# Redesigning a Minibinder Against a Bifidobacterium PIN Domain Protein

The target is a PIN domain-containing protein from Bifidobacterium.

Target sequence: MSNARRILLDTNILLDYIVPDRPHSSAAATLVHMAGAESLTIFVTPSSLKDMYYIARKYIDEQTARQYIELFLDLFIVLSVGQEACELAARSDEPDFEDGLIRAVAEINSIDFIITRDRTAFQRSTVRSMSSDDYVHLFAQ

Starting binder: NGVSPAQVARVTELLVKLLKTKDPAESERVFEESIGVLDEIAAQGDPVSRRFARIMRTYAELVRTAHRIIRAR

Backbone model:
Amino acid sequence: MSNARRILLDTNILLDYIVPDRPHSSAAATLVHMAGAESLTIFVTPSSLKDMYYIARKYIDEQTARQYIELFLDLFIVLSVGQEACELAARSDEPDFEDGLIRAVAEINSIDFIITRDRTAFQRSTVRSMSSDDYVHLFAQ
Amino acid sequence: NGVSPAQVARVTELLVKLLKTKDPAESERVFEESIGVLDEIAAQGDPVSRRFARIMRTYAELVRTAHRIIRAR
Repeated sequence: MSNARRILLDTNILLDYIVPDRPHSSAAATLVHMAGAESLTIFVTPSSLKDMYYIARKYIDEQTARQYIELFLDLFIVLSVGQEACELAARSDEPDFEDGLIRAVAEINSIDFIITRDRTAFQRSTVRSMSSDDYVHLFAQ
Repeated sequence: NGVSPAQVARVTELLVKLLKTKDPAESERVFEESIGVLDEIAAQGDPVSRRFARIMRTYAELVRTAHRIIRAR
């Protein structure tokens, strides 16, 4: 069942992997392995990369934050965010426009799971959400 | 061929230690151990092992650099 699953990481998951003093997931190496073995495709949005970059550079420096961007571009596929996603997000019942964008992008792009620490942010979506640790627990062989 | 579950678990353990350690000497020891394990995985030679080791090595190097920057402040 190669390439059967498509996951979208929210901004907080990206930050959890690089910013000190945040909860650290033990799932990172497993997710990298699963993506390399082609059982998983990992997606991110441009806005999540931008937010991660600006937050991370406050804790480290610009050069290192940029190198994290380069690493993530090698590891993840960046989804386009266009007019349709922005319109859906703007009209959605989500109180946070960014959460609305992630939901819209996930629905448009046939994402199987949104990976987040905050399931309540996406409980109105037709796309299920879970933590990265839960994902690895359920789907890693 | 490829990366075994035991190898993934070992890299996970080392990466978590690297992220959490505050002692500079332990940080360097964990980093060096991480590189050694990743080199062994890359030496397996198949594309999956090489890609995994390359990505995880880059990540470990960035974590080490980030910690050194934060400690210097």

Every structure here is a model's prediction, and every effect comes from comparing the model's interface scores; nothing was measured in the lab.

## 1. Isoleucine 69 to tyrosine

The first mutant changes isoleucine 69 to tyrosine, near the end of binder helix 3. The predicted consequence for complex formation with the target is a loss, so the starting design stays the running best. Ile69 rests against the target's Ile60. Tyr69 keeps that contact and adds Asp61, but the neighboring binder residue Ile70 lets go of Ile60. Perhaps the bulkier ring disturbs a snug greasy contact.

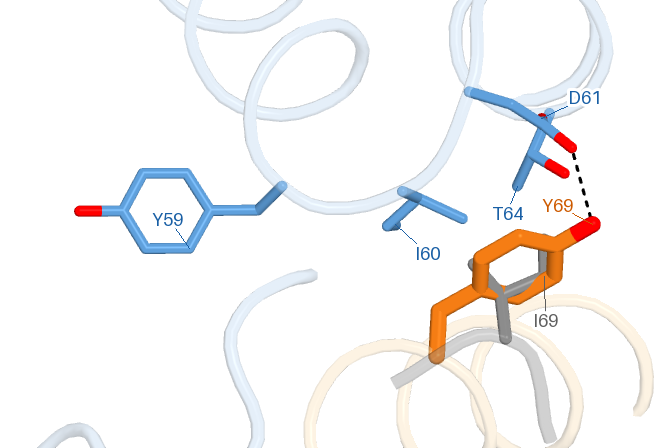
Isoleucine 69 to tyrosine, with the old side chain in gray, the new one in orange and target residues Tyr59, Ile60, Asp61 and Thr64 in blue. In every panel, a dashed line is a polar contact in that particular model; the discussion ignores those that don't recur across predictions.

## 2. Valine 11 to isoleucine, arginine 51 to leucine, leucine 62 to arginine

This mutant makes one change in helix 1 and two in helix 3. Assessed for binding to the target, it is predicted to bind far less strongly than the running best, which is kept. Leu62 had nestled among the target's Gln67, Tyr68 and Leu71, Arg51 had touched Gly36, and Val11 had only grazed Ala29. The model no longer places the mutant reliably, so there are no new contacts to read. A charged arginine at 62 probably suits that largely greasy spot poorly, but the three changes can't be separated.

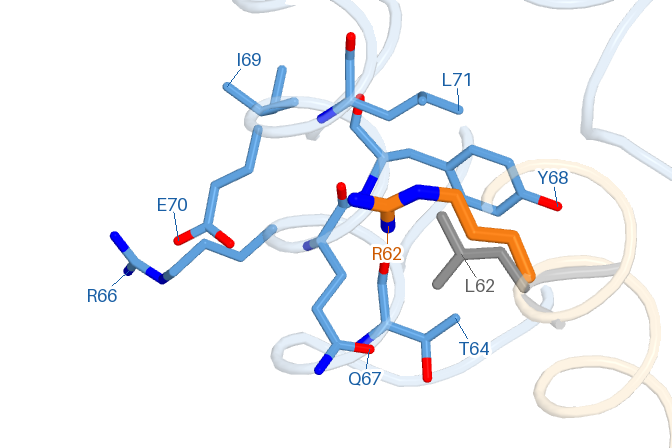
Leucine 62 to arginine, with the mutant laid onto the earlier design's pose, near target residues Gln67, Tyr68 and Leu71.

## 3. Leucine 19 to phenylalanine, leucine 62 to phenylalanine, isoleucine 69 to leucine

Here three greasy residues are swapped for other greasy ones. As a result, predicted affinity toward the target is neither clearly gained nor lost, and the running best stays put. Phe19, at the end of helix 1, trades the target's His24 for Tyr17, Ile18, Val19 and Pro20. Phe62 keeps Gln67 and Tyr68 but gives up Leu71, while Leu69 loses its hold on Ile60. The new contacts may simply offset the missing ones.

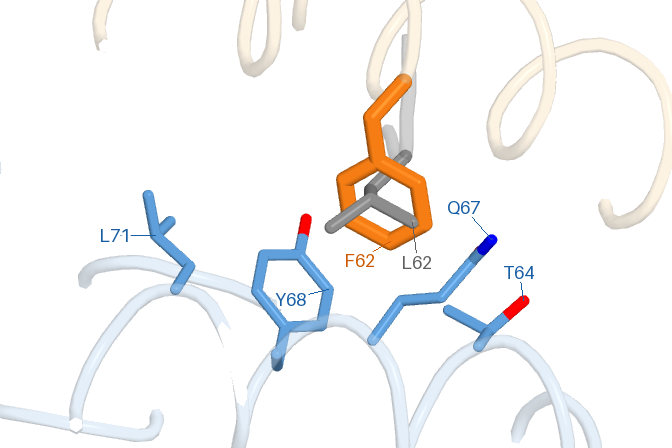
Leucine 62 to phenylalanine, near target residues Thr64, Gln67, Tyr68 and Leu71.

## 4. Arginine 54 to histidine, leucine 62 to aspartate, alanine 66 to phenylalanine

All three changes lie in helix 3. Entry for this mutant against the target: a large predicted regression from the running best, which carries on unchanged. Arg54 had formed a salt bridge with the target's Asp74; His54 makes no steady contact. Asp62 swaps its greasy neighbors for hydrogen bonds to Tyr17 and His24, and Phe66 reaches Thr30, His33, Met34 and Ala140. The whole binder sits differently, so no single change can be blamed, though losing the Arg54 charge pair is a plausible cost.

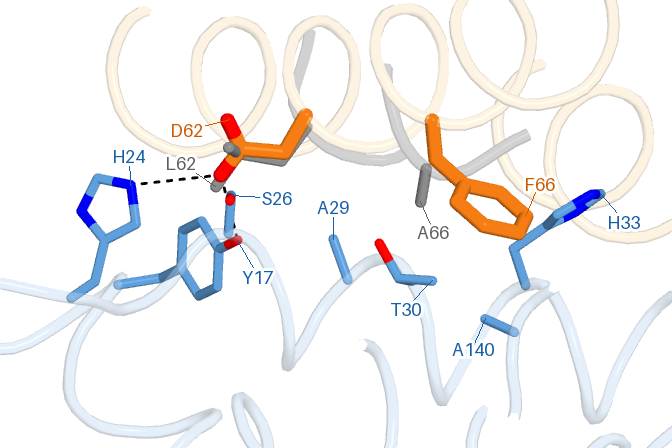
Leucine 62 to aspartate and alanine 66 to phenylalanine, with the old binder laid onto the new pose, near target residues Tyr17, His24, Thr30 and His33.

## 5. Threonine 12 to phenylalanine, leucine 19 to arginine, glutamate 32 to arginine

Two changes fall in helix 1 and one in helix 2. The modelled consequence for complex formation is a loss, and the running best remains the start. Phe12 touches the target's Ser25 as well as Ser26, and the Arg19 side chain hydrogen-bonds to the backbone of Asp16 and Val19. Residue 32 has no steady contact before or after. Meanwhile Val16 loses Ser26, and the backbone of Val63 loses its hydrogen bond to Tyr68. The contacts alone don't settle why the balance is negative.

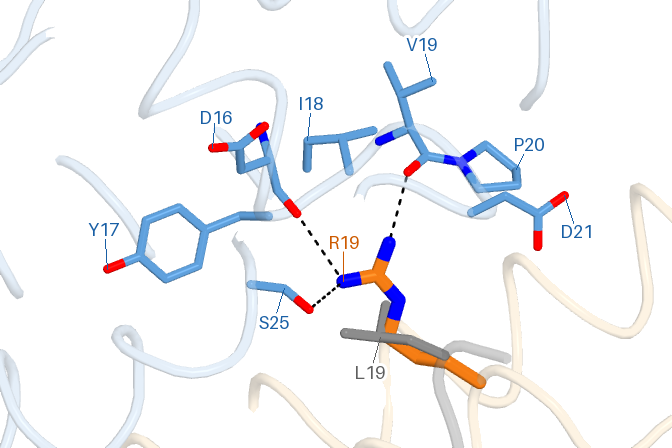
Leucine 19 to arginine, near target residues Asp16, Ile18, Val19 and Pro20.

## 6. Leucine 19 to alanine, phenylalanine 52 to tyrosine, leucine 62 to threonine

This mutant trims two leucines and adds a hydroxyl to the ring at 52, in helix 3. It is predicted to bind about as strongly as the running best, which stays. Ala19 hardly meets the target, and Thr62 keeps only Tyr68. Tyr52 moves from Ala29, Val32 and His33 to His33, Gly36 and Ala37. Elsewhere, Thr12 gains a hydrogen bond to His33, which may help cover the lost greasy contact.

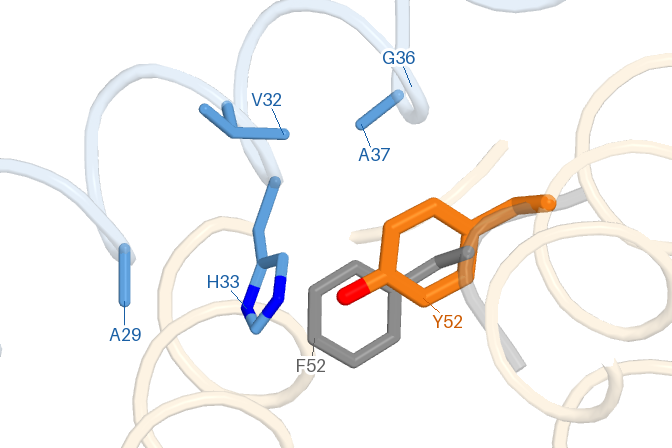
Phenylalanine 52 to tyrosine, near target residues Ala29, Val32, His33, Gly36 and Ala37.

## 7. Tyrosine 59 to lysine

This single change sits in the middle of helix 3. As a result of it, predicted affinity toward the target is heavily lost, and the running best is kept. Tyr59 touches the target's Tyr17, Tyr68 and Leu71, and its side chain hydrogen-bonds to the backbone of Tyr17. Lys59 keeps that hydrogen bond and the Tyr17 contact but loses Tyr68 and Leu71. The likely cost is the aromatic ring, which a flexible charged chain can't replace.

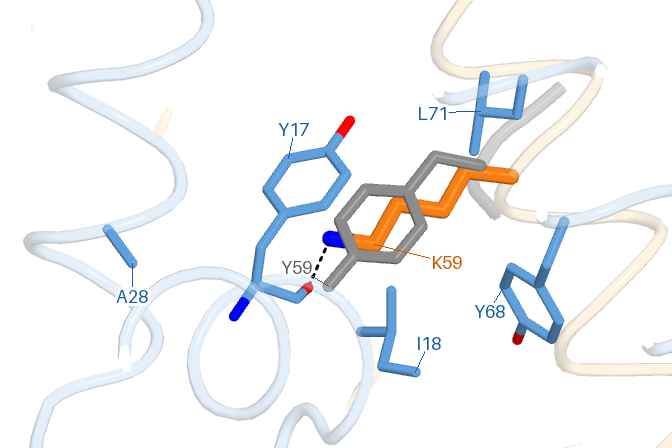
Tyrosine 59 to lysine, near target residues Tyr17, Ile18, Tyr68 and Leu71.

## 8. Leucine 15 to valine, valine 16 to proline, phenylalanine 52 to tyrosine

Two neighbors in helix 1 change along with residue 52. Entry for this mutant against the target: a large predicted improvement, making it the new running best, so all three changes are carried forward. Val15 touches the target's Ala29, where Leu15 had no steady contact, and Pro16 keeps Ser26. Tyr52 makes the same move toward Gly36 and Ala37 as before. Since that change also appeared in a trio that came out level, it may not explain the gain alone, but nothing here isolates the cause.

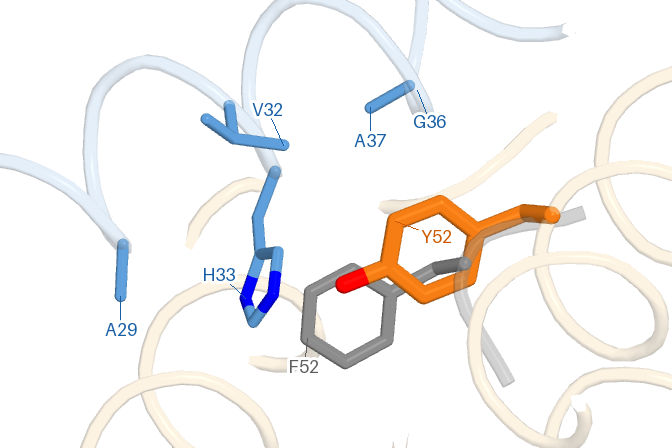
Phenylalanine 52 to tyrosine, near target residues Ala29, Val32, His33, Gly36 and Ala37.

## 9. Arginine 51 to phenylalanine, leucine 62 to phenylalanine, valine 63 to threonine

This mutant changes three helix 3 residues. The predicted consequence for complex formation is a large loss, and the running best holds. In that design, Arg51 forms a salt bridge with the target's Glu38, and its side chain hydrogen-bonds to the backbone of Asp74. Phe51 touches Pro20 instead. Phe62 gathers several greasy contacts and Thr63 hydrogen-bonds to Tyr68, but in a different overall pose. Losing arginine's charge is one plausible cause among three changes.

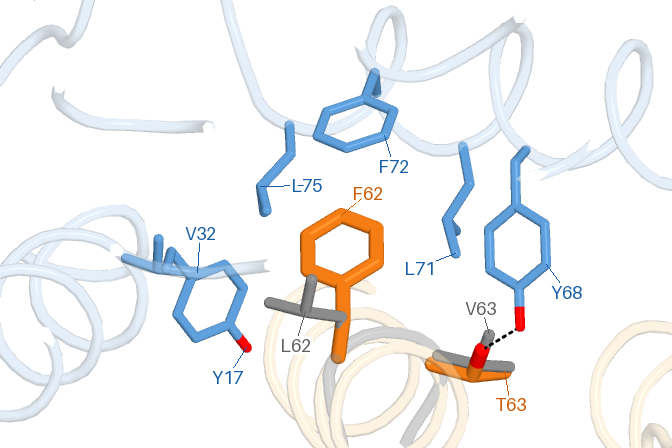
Leucine 62 to phenylalanine and valine 63 to threonine, with the old binder laid onto the new pose, near target residues Tyr17, Tyr68, Leu71 and Leu75.

## 10. Tyrosine 52 to leucine, isoleucine 69 to tyrosine, arginine 73 to isoleucine

Two changes are in helix 3 and one is in the tail after it. The mutant is predicted to bind far less strongly than the running best, which is retained. Leu52 keeps Gly36 but drops His33 and Ala37. Tyr69 gains a hydrogen bond to Asp61. The Arg73 side chain had hydrogen-bonded to the backbone of the target's Tyr59 and Ile60; Ile73 makes no steady contact, presumably because its side chain can't form hydrogen bonds.

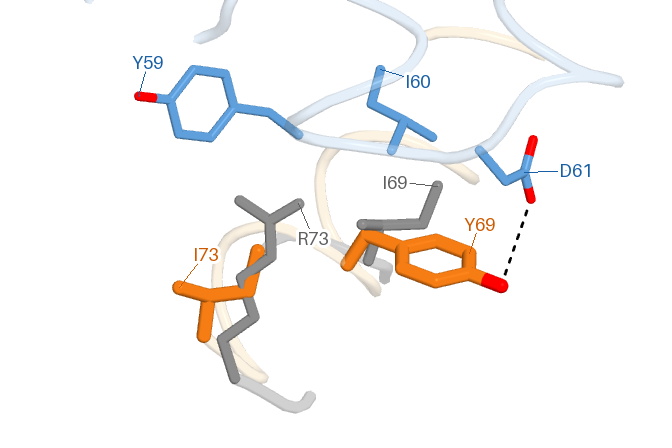
Arginine 73 to isoleucine and isoleucine 69 to tyrosine, with the old binder laid onto the new pose, near target residues Tyr59, Ile60 and Asp61.

## 11. Tyrosine 59 to histidine

Residue 59 changes alone again. As a result, predicted affinity toward the target is heavily lost, and the running best stands. His59 still touches Tyr17 and Leu71 and hydrogen-bonds to Tyr17, yet it loses Tyr68, just as lysine did. A smaller, more polar ring probably fills this site less well.

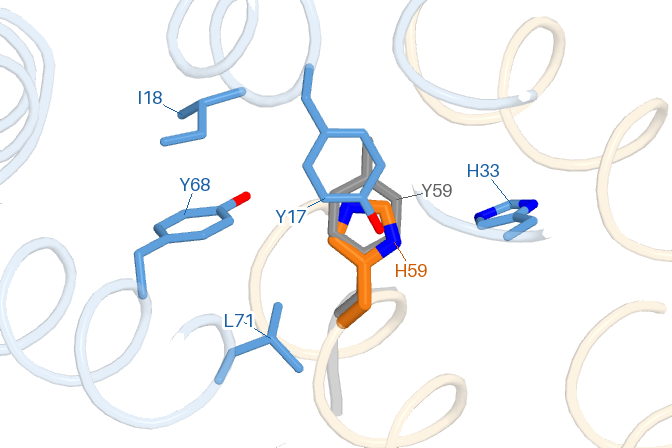
Tyrosine 59 to histidine, near target residues Tyr17, Ile18, Tyr68 and Leu71.

## 12. Proline 16 to alanine, arginine 51 to threonine, arginine 73 to tyrosine

The changes touch helix 1, helix 3 and the tail. Entry for this mutant against the target: a large predicted regression, with the running best unchanged. Ala16 keeps Ser26, but Thr51 and Tyr73 make no steady contact, so both arginines' polar links disappear and the pose shifts. Losing two positive charges is the likeliest reason, though their shares can't be divided.

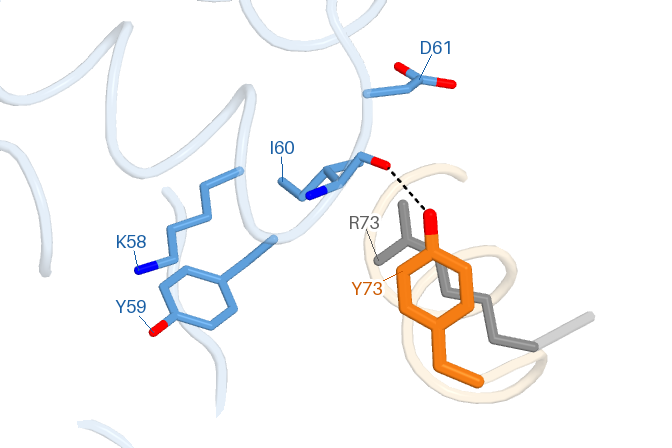
Arginine 73 to tyrosine, near target residues Lys58, Tyr59, Ile60 and Asp61.

## 13. Valine 15 to glutamate, valine 48 to proline, arginine 73 to methionine

One change falls in helix 1, one in helix 3 and one in the tail. The modelled consequence for complex formation is a loss, so the running best stays. Glu15 gives up Ala29 for hydrogen bonds to the target's Tyr17 and His33. Pro48 loosens its contact with Glu38, and Met73 only brushes Tyr59. The new hydrogen bonds apparently don't repay what is lost, including those of Arg73.

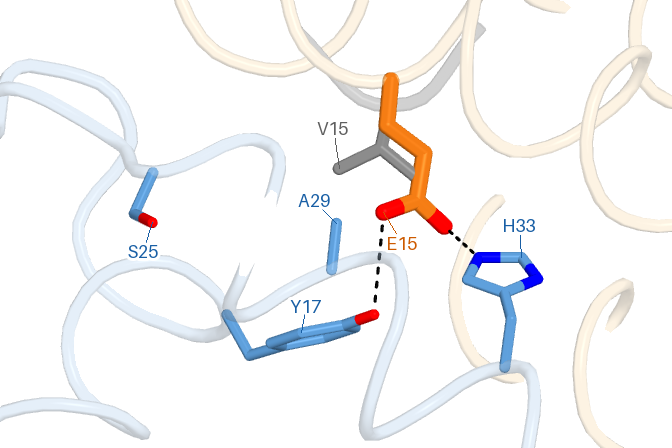
Valine 15 to glutamate, near target residues Tyr17, Ser25, Ala29 and His33.

## 14. Methionine 56 to phenylalanine

This is a single change in helix 3. The mutant is predicted to bind more strongly than the running best and takes its place, so Phe56 is carried forward. Met56 touched only the target's His33, while Phe56 meets Val32, His33, Gly36 and Leu75. Leu62 gives up Leu71 in exchange. The broad aromatic ring probably covers this mostly greasy patch better.

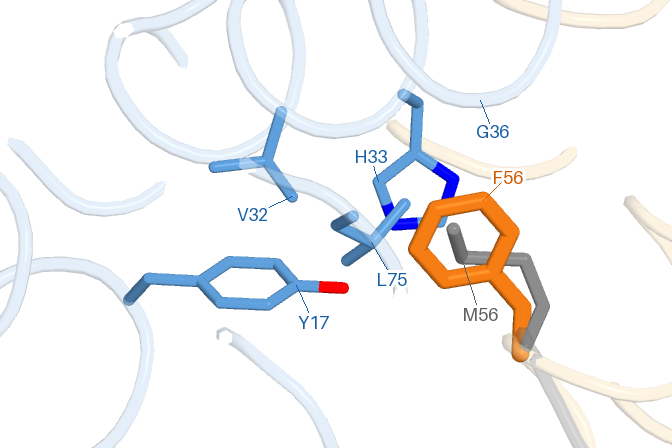
Methionine 56 to phenylalanine, near target residues Tyr17, Val32, His33, Gly36 and Leu75.

## 15. Tyrosine 52 to phenylalanine

This change removes one hydroxyl. As a result, predicted affinity toward the target is neither clearly gained nor lost, and the running best keeps Tyr52. Phe52 still touches His33, Gly36 and Ala37 but loses the hydrogen bond to His33, while Thr12 gains one to the same residue. The ring seems to matter more than the hydroxyl.

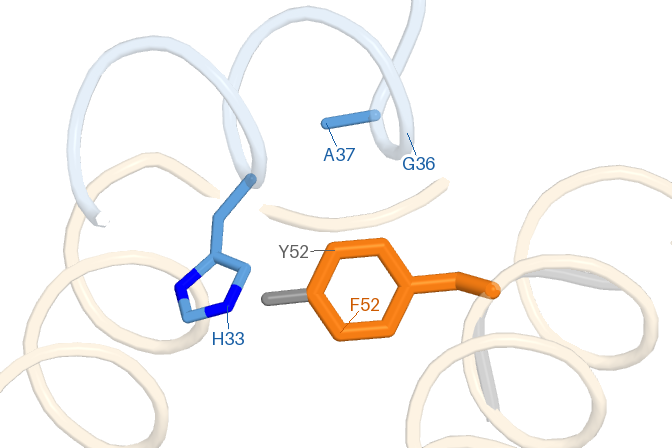
Tyrosine 52 to phenylalanine, near target residues His33, Gly36 and Ala37.

## 16. Valine 8 to glutamate, threonine 12 to aspartate, leucine 62 to isoleucine

Two acids enter helix 1, and helix 3 gets a modest swap. Entry for this mutant against the target: a predicted regression from the running best, which remains. Glu8 moves from His33 to Ala37. Asp12 hydrogen-bonds to Thr30 but no longer touches Ala29, and Ile62 adds Leu71. The acids may fit poorly beside greasy neighbors, though the trio doesn't isolate them.

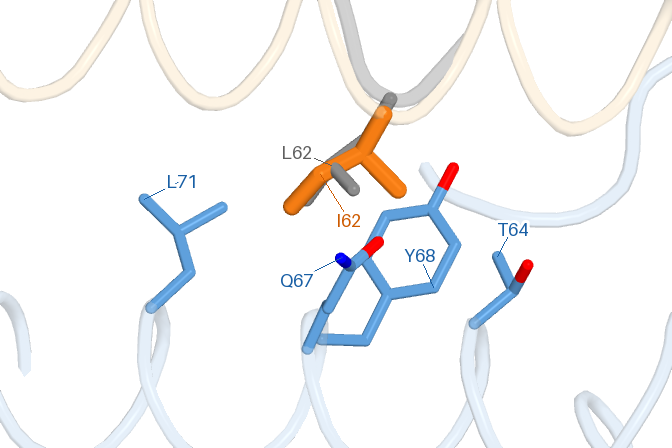
Leucine 62 to isoleucine, near target residues Thr64, Gln67, Tyr68 and Leu71.

## 17. Arginine 51 to asparagine, tyrosine 59 to tryptophan, isoleucine 70 to tyrosine

All three changes are in helix 3. The predicted consequence for complex formation is a large loss, and the running best is kept. Asn51 makes no steady contact, ending the links to Glu38 and Asp74. Trp59 keeps Tyr17 and Leu71 but loses Tyr68 and the hydrogen bond, while Tyr70 settles on the target's Tyr59. The missing arginine charge is a plausible factor, but not an isolated one.

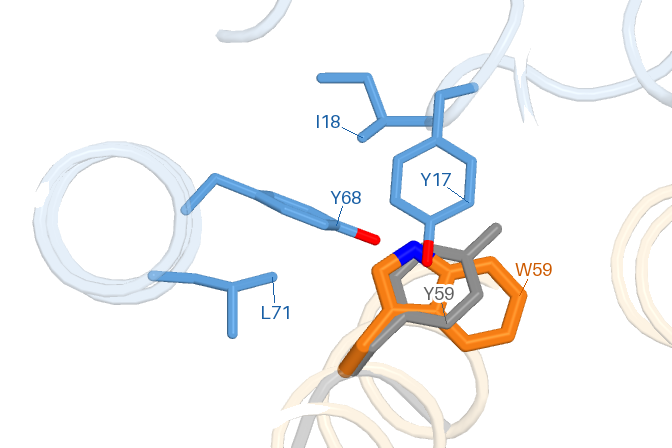
Tyrosine 59 to tryptophan, near target residues Tyr17, Ile18, Tyr68 and Leu71.

## The best design

The best design overall is the mutant from trial 14, with Val15, Pro16, Tyr52 and Phe56. It is predicted to bind far more strongly than the start.

Final binder: NGVSPAQVARVTELVPKLLKTKDPAESERVFEESIGVLDEIAAQGDPVSRRYARIFRTYAELVRTAHRIIRAR

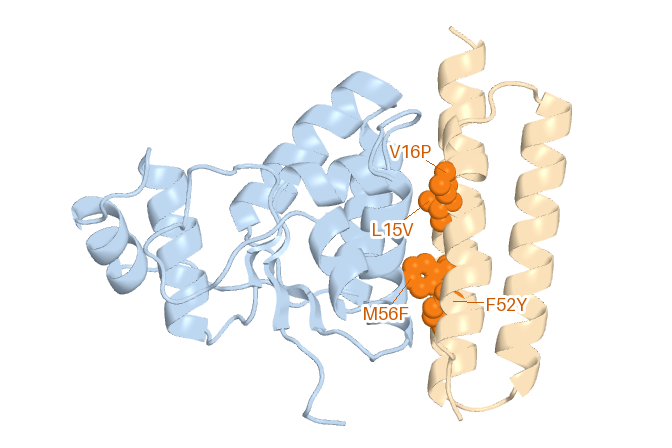
The whole final complex, with the target in pale blue, the binder in pale orange and the side chains that differ from the start as orange spheres.

## What this target wants from a binder

The predictions favor a helix 3 that presents aromatic rings, with arginines around them. Tyrosine at 59 has the clearest support: lysine and histidine each cost a great deal alone, tryptophan sat in a failing trio, and all three lost the target's Tyr68. At 56, phenylalanine beats methionine in a clean comparison. At 52, tyrosine and phenylalanine come out level, while leucine appeared only in a losing trio.

Arginine looks worth keeping at 51, near Glu38 and Asp74, and at 73, near the backbone of Tyr59 and Ile60. Every replacement at either position came with a loss, but always alongside other changes. Arg54, paired with Asp74, has the same thin support.

Position 62 seems to call for an uncharged side chain. Arginine and aspartate appeared in heavy losses, whereas threonine and phenylalanine each appeared in a level trio, though phenylalanine also appeared in a losing one. At 69, a compact greasy residue is the safer choice, since tyrosine lost on its own.

In helix 1, Val15 and Pro16 arrived with a large gain whose source remains unseparated. Acids at 8, 12 and 15 appeared only in losing mutants, so avoiding them is reasonable but unproven. Position 19 looks more forgiving of uncharged swaps. Above all, new hydrogen bonds did not reliably make up for lost contacts elsewhere.